Side-chain replacements in an antibody Fv modelled against a Bacteroides glycosyltransferase

The target was a Bacteroides glycosyltransferase, possibly a single domain of it: MIAPLLSIITVNYNNKSGLIRTLNSIKNQESVFFEHIIIDANSTDGSKDAILLYEKEITFPLYWVSEPDNGIYDGMNKGIKQAHGEYLFFLNSGDTLISNTILQEIAFRW

The starting binder was an antibody Fv, with heavy and light variable domains: VH: QVQLKQSGAELVRPGASVKLSCKASGYTFTNDYANWLKKRPGQGLEWIARIILRGGKAYYNENFKDKATLTAEKSSSNVYMQLSSLTSEDSAVYFCARVKPRDSSDSNSNRSVWGTGTTVTVSS VL: DIVMTQSQKFMSTSGGDRVSITCKTSQNLLNLVAWFQQKPGQSPKLLIYSASTRNTGVSDRFTGSGSGTEFIFTISYAQSEDLADYFCHQRVTQTSTFGAGTKLELK

Residues are numbered sequentially along each chain, not by an antibody convention. The site comprised the target's N-terminal residues M1 to L5, the segments around F33, P61 and H84, and the region of F108. The heavy chain covered target P61 and H84, the light chain reached L5 and F108, and both met I2 and F33. All structures and effects on binding are presumably reasonable estimates from computation, and none was measured. Each candidate was compared with the parent sequence, meaning the best design up to that point.

1. The replacement light L30->D removed a CDR-L1 leucine that lay against target F108, R109 and W110. The candidate was predicted to bind neither more nor less strongly, and the parent sequence was retained. Aspartate kept only the contact with F108, suggesting that the leucine's wider reach contributed little.

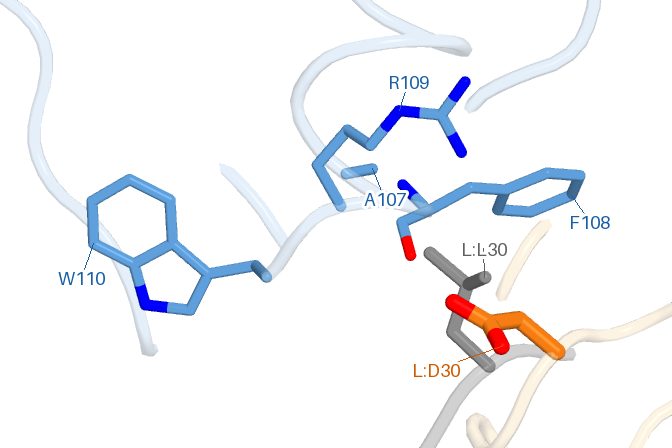
Light L30->D beside target A107, F108, R109 and W110, with the old side chain in gray, the new one in orange and target residues in blue. In every panel, a dashed line is a polar contact in that particular model; only those that persist from model to model count as bonds in the text.

2. Heavy R111->S and S112->F were made together in CDR-H3, where the arginine hydrogen-bonded to the backbone of target H84 and the serine grazed M1. Adding the pair was expected to weaken binding, and it was dropped. F112 settled against M1, but S111 made no lasting contact. Either the lost hydrogen bond or the added bulk could have been responsible.

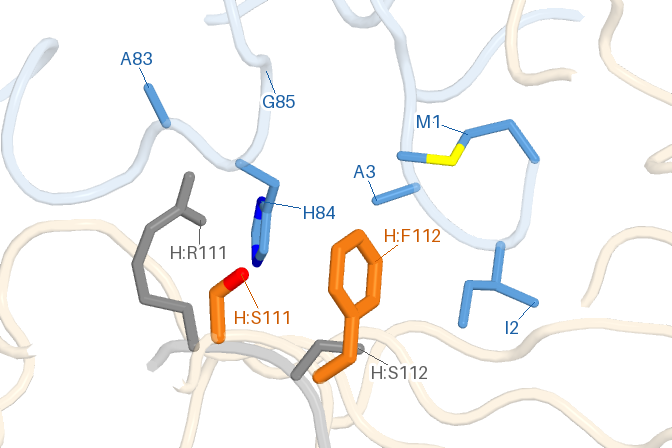
Heavy R111->S and S112->F near target M1, I2, A3 and H84.

3. Heavy K100->I altered a CDR-H3 lysine in marginal contact with target H84. Relative to the parent sequence, this was modelled as an equally good binder, and it was not kept. Isoleucine was just as peripheral, so neither charge nor shape appeared to matter much here.

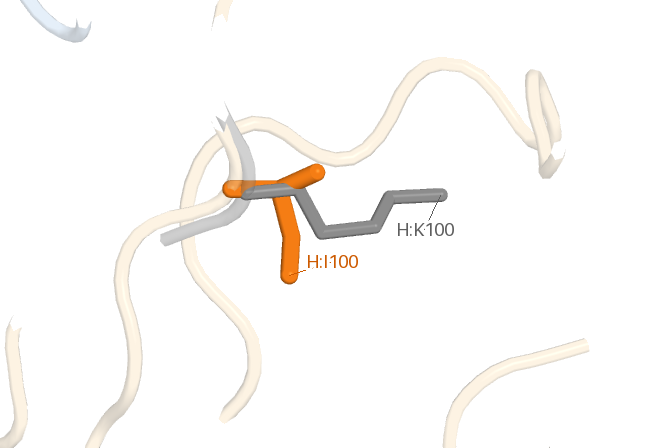
Heavy K100->I, with no target residue close enough to be drawn.

4. Light R91->F replaced a CDR-L3 arginine that rested on target M1, hydrogen-bonded to the backbone of M1 and A3, and formed a salt bridge with E86. The predicted result was about the same binding, so the arginine stayed. Phenylalanine lay against M1 and L5, and this nonpolar contact may have offset the lost polar bonds.

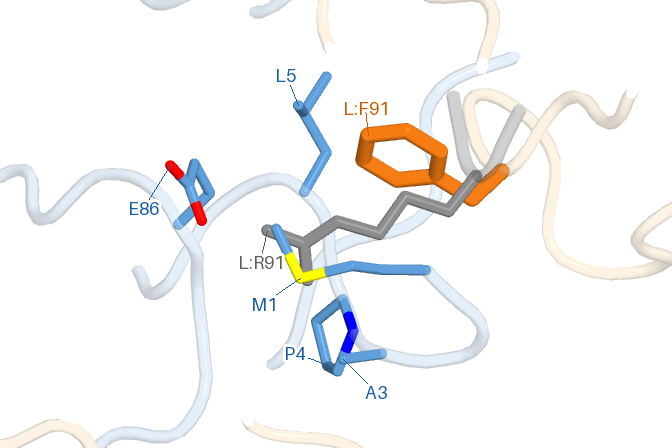
Light R91->F among target M1, A3, L5 and E86.

5. Heavy R102->I changed a CDR-H3 residue that paired backbone to backbone with target A83, touched A83 and L88, and hydrogen-bonded to the backbone of G85 and E86. The candidate was computed to be as good a binder as the parent sequence, which was retained. Isoleucine lost the bonds to G85 and E86 but preserved the rest and added contact with H84. Backbone pairing and aliphatic bulk may therefore have sufficed.

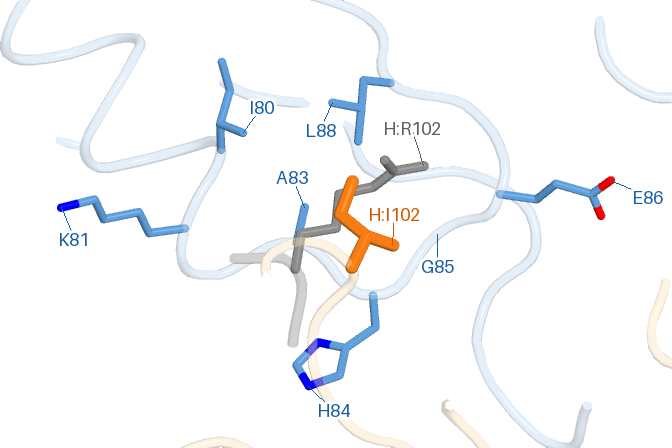
Heavy R102->I beside target A83, H84, G85, E86 and L88.

6. The next candidate combined light N28->F and T93->S, at positions that only brushed the target, the first at F108 and the second at S31 and F33. It was predicted to bind as tightly as the parent sequence and was set aside. F28 lay against F108 while S93 stayed marginal, so an extra aromatic contact at this edge brought no evident benefit.

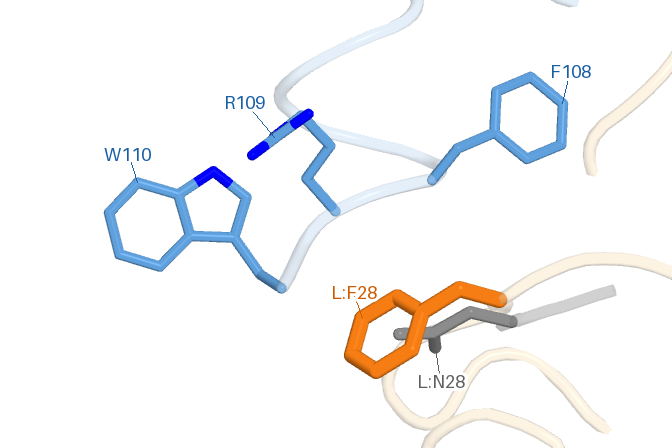
Light N28->F near target F108, R109 and W110.

7. Light L30->D, at the leucine beside target F108 to W110, was paired with light S96->L, at a CDR-L3 serine that grazed I2. This candidate was predicted to be the stronger binder and became the parent sequence. D30 again touched only F108, whereas L96 lay against I2 and F33, and heavy V99 also gained contact with I2. Since L30->D alone had been neutral, the gain probably came from L96 filling space between two hydrophobic target side chains.

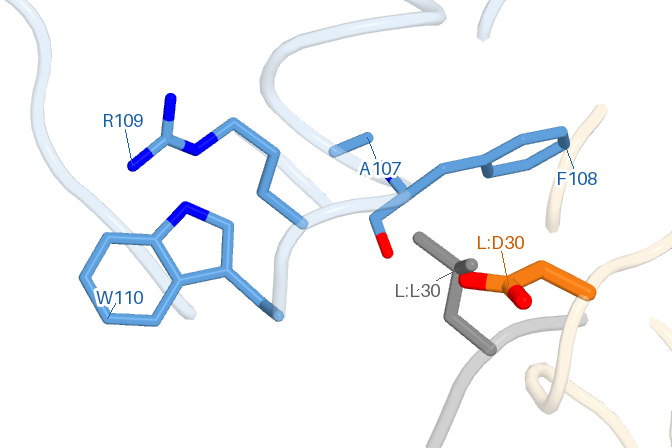
Light L30->D beside target A107, F108, R109 and W110.

8. Heavy N108->S and light L32->A shortened two side chains. The CDR-H3 asparagine had touched target M1 and E86, and the CDR-L1 leucine had touched L5 and F108. Together they were expected to weaken binding, and neither was kept. Both new residues lacked persistent contact, presumably through insufficient reach, although their shares of the loss could not be separated.

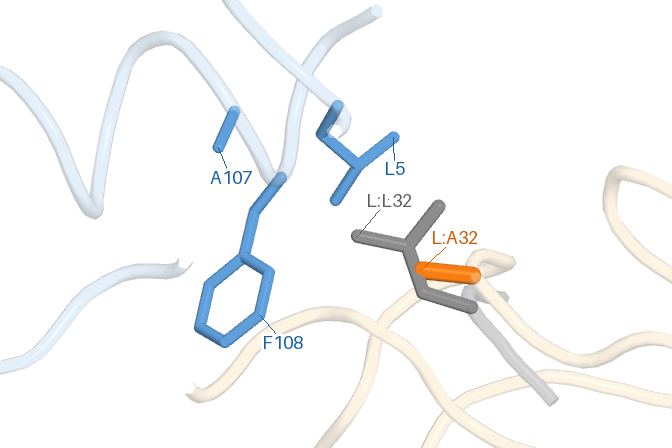
Light L32->A near target L5, A107 and F108.

9. Heavy G55->S added a side chain at a CDR-H2 position with no stable target contact. The candidate was modelled as equal to the parent sequence and was not adopted. Serine likewise stayed clear of the target, consistent with a position outside the interface.

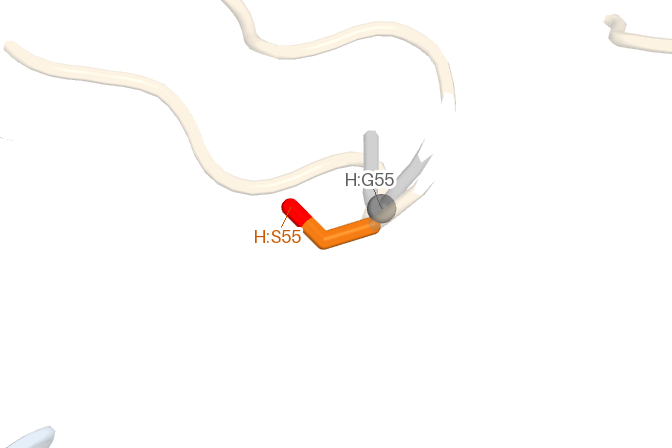
Heavy G55->S, with no target residue near enough to be shown.

10. Light D30->V replaced the aspartate resting against target F108. Binding was predicted to stay about the same, and aspartate remained. Valine made the same contact, and the similar showing of leucine, aspartate and valine suggested a position tolerant of varied chemistry.

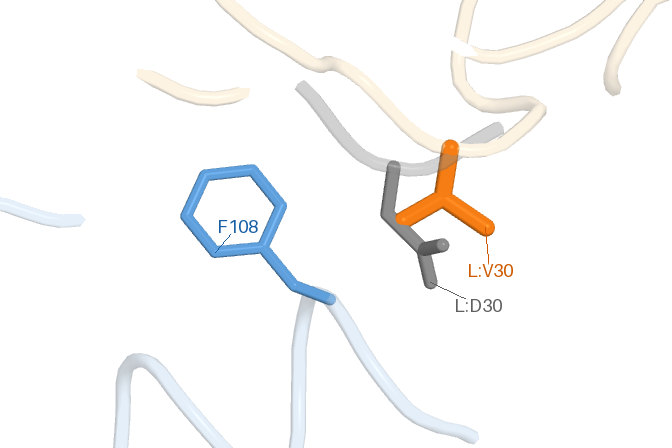
Light D30->V next to target F108.

11. Heavy Y33->N and light Q94->F altered two well-connected residues. The CDR-H1 tyrosine lay against target P4, E35, P61 and H84 and hydrogen-bonded to E35. The CDR-L3 glutamine bonded to the backbone of V32 and F34 and touched F33 and F60. The candidate was predicted to be a far worse binder and was rejected. It could not be placed reliably on the target, so its contacts were unknown. Asparagine lacks tyrosine's broad ring and phenylalanine lacks glutamine's amide, and either loss might have unseated the complex.

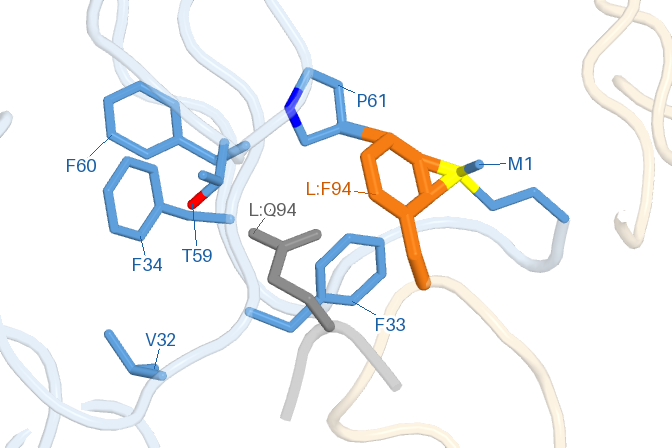
Light Q94->F with target V32, F33, F34 and F60.

12. Heavy D32->K reversed a CDR-H1 charge at the fringe of target H84, and was combined with light D30->V beside F108. The resulting binder was computed to be looser than the parent sequence and was discarded. K32 remained marginal and V30 still touched F108. The valine had been neutral alone, which implicated the lysine, but the contacts did not explain why.

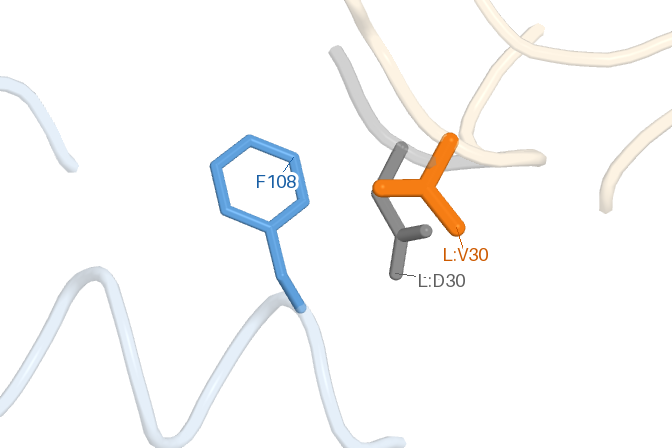
Light D30->V alongside target F108.

13. Heavy I52->D introduced a charge at a CDR-H2 position that lightly touched target P61 and L62. The candidate was predicted to be the stronger binder and became the parent sequence. Aspartate itself only skimmed L62 and Y63. However, nearby heavy R54 gained a salt bridge with target E35 and a hydrogen bond to the backbone of Q82, while heavy N31 lost its bond to Q82. The carboxylate may have acted indirectly, by orienting the arginine.

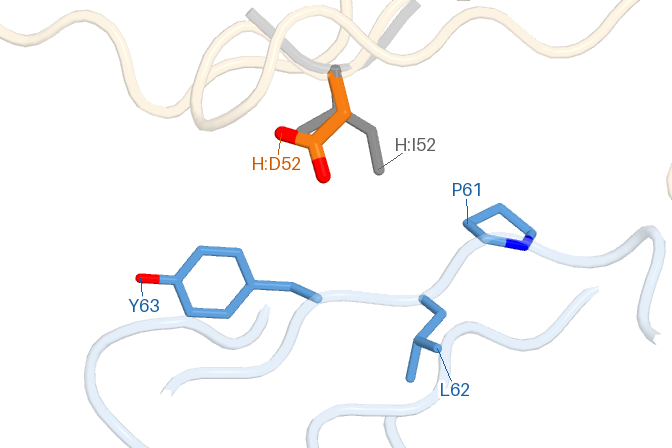
Heavy I52->D near target P61, L62 and Y63.

14. Light L32->F enlarged the leucine that contacted target L5 and F108. This replacement was expected to weaken binding and was not retained. The ring kept both contacts and also reached Y87 and A107, but heavy R102 lost contact with target H84, and heavy S112 with I2. The extra bulk may have shifted the fit elsewhere.

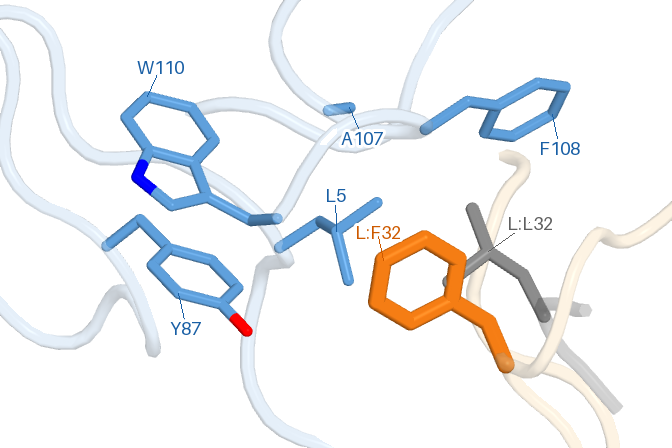
Light L32->F among target L5, Y87, A107 and F108.

15. Heavy D52->N was combined with heavy S109->R in CDR-H3. The aspartate had skimmed target L62 and Y63, and the serine M1. Relative to the parent sequence, the candidate was modelled as the weaker binder and was dropped. R109 formed a salt bridge with target E86, but N52 only grazed H84, and heavy R54 lost its bridge to E35. This fitted a supporting role for the charge at heavy 52, although neither replacement was tested alone.

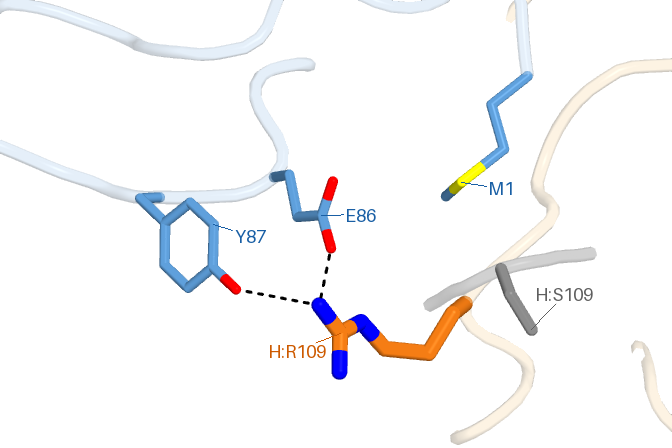
Heavy S109->R near target M1, E86 and Y87.

16. Heavy P101->T changed a CDR-H3 proline lying against target H84, and light A34->N changed a CDR-L1 alanine at the margin of M1. Predicted binding was about the same, and the parent sequence stood. Threonine maintained the H84 contact and asparagine hydrogen-bonded to the M1 backbone. The new bond may simply have repaid the cost of removing water from its partners.

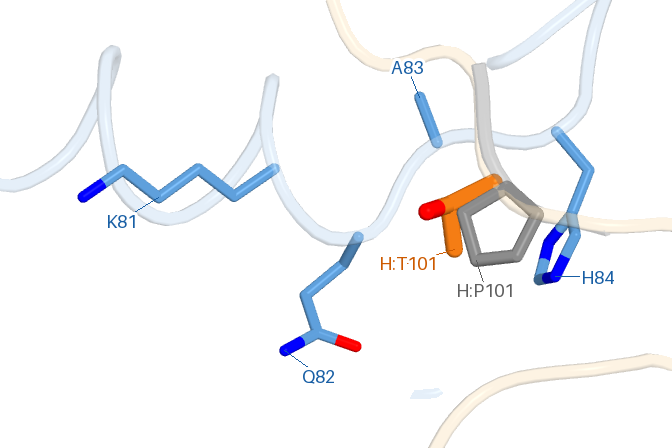
Heavy P101->T beside target Q82, A83 and H84.

17. Heavy D52->N, near target L62 and Y63, was paired with light L32->Q, at the leucine touching L5 and F108. The candidate was computed to be a far worse binder than the parent sequence and was rejected. Glutamine kept F108 but lost L5, N52 only grazed H84, and heavy R54 lost both its bridge to E35 and its bond to the Q82 backbone. Disturbing a hydrophobic contact and a polar network at once plausibly explained the size of the decline.

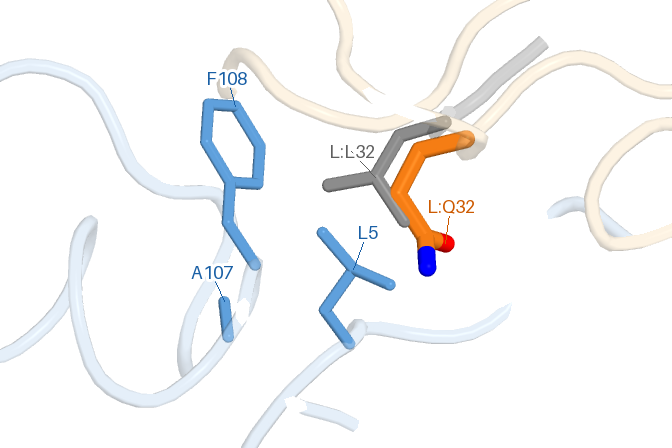
Light L32->Q near target L5, A107 and F108.

The best design overall was candidate 13, which carried light L30->D, light S96->L and heavy I52->D. It was predicted to bind far better than the starting Fv, with a confidently modelled interface.

Its sequence was: VH: QVQLKQSGAELVRPGASVKLSCKASGYTFTNDYANWLKKRPGQGLEWIARIDLRGGKAYYNENFKDKATLTAEKSSSNVYMQLSSLTSEDSAVYFCARVKPRDSSDSNSNRSVWGTGTTVTVSS VL: DIVMTQSQKFMSTSGGDRVSITCKTSQNLDNLVAWFQQKPGQSPKLLIYSASTRNTGVSDRFTGSGSGTEFIFTISYAQSEDLADYFCHQRVTQTLTFGAGTKLELK

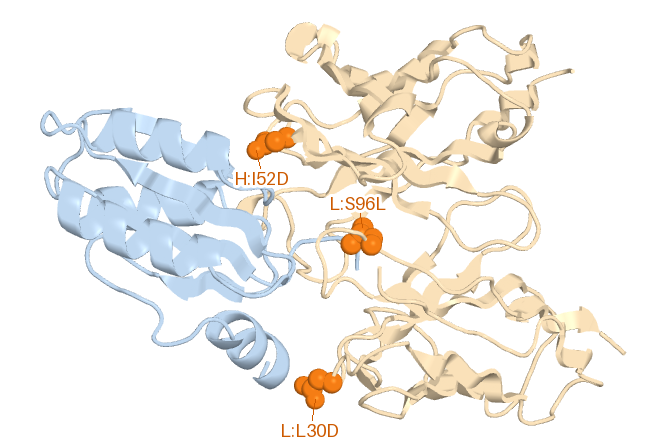
The final complex, with the target in pale blue, the binder in pale orange and the side chains that differ from the start as orange spheres.

Taken together, the predictions favored well-fitted nonpolar side chains against the target's hydrophobic residues: leucine at light 96 for I2 and F33, and leucine at light 32 for L5 and F108. At light 32, phenylalanine was disfavored on its own, and alanine and glutamine appeared only in candidates with weaker predicted binding. On the polar side, the predictions favored aspartate at heavy 52, apparently in support of heavy R54 as it engaged target E35 and Q82. They also argued for preserving heavy Y33, light Q94 and heavy R111, which hydrogen-bonded to the target, although each was replaced only as part of a pair.

Light 30 tolerated varied side chains, while light 91 and heavy 102 accepted hydrophobic replacements that maintained contact. The predictions counselled against lysine at heavy 32, probably against neutralizing heavy 52, and against adding contacts at the expense of those already seated around target I2, E35 and H84.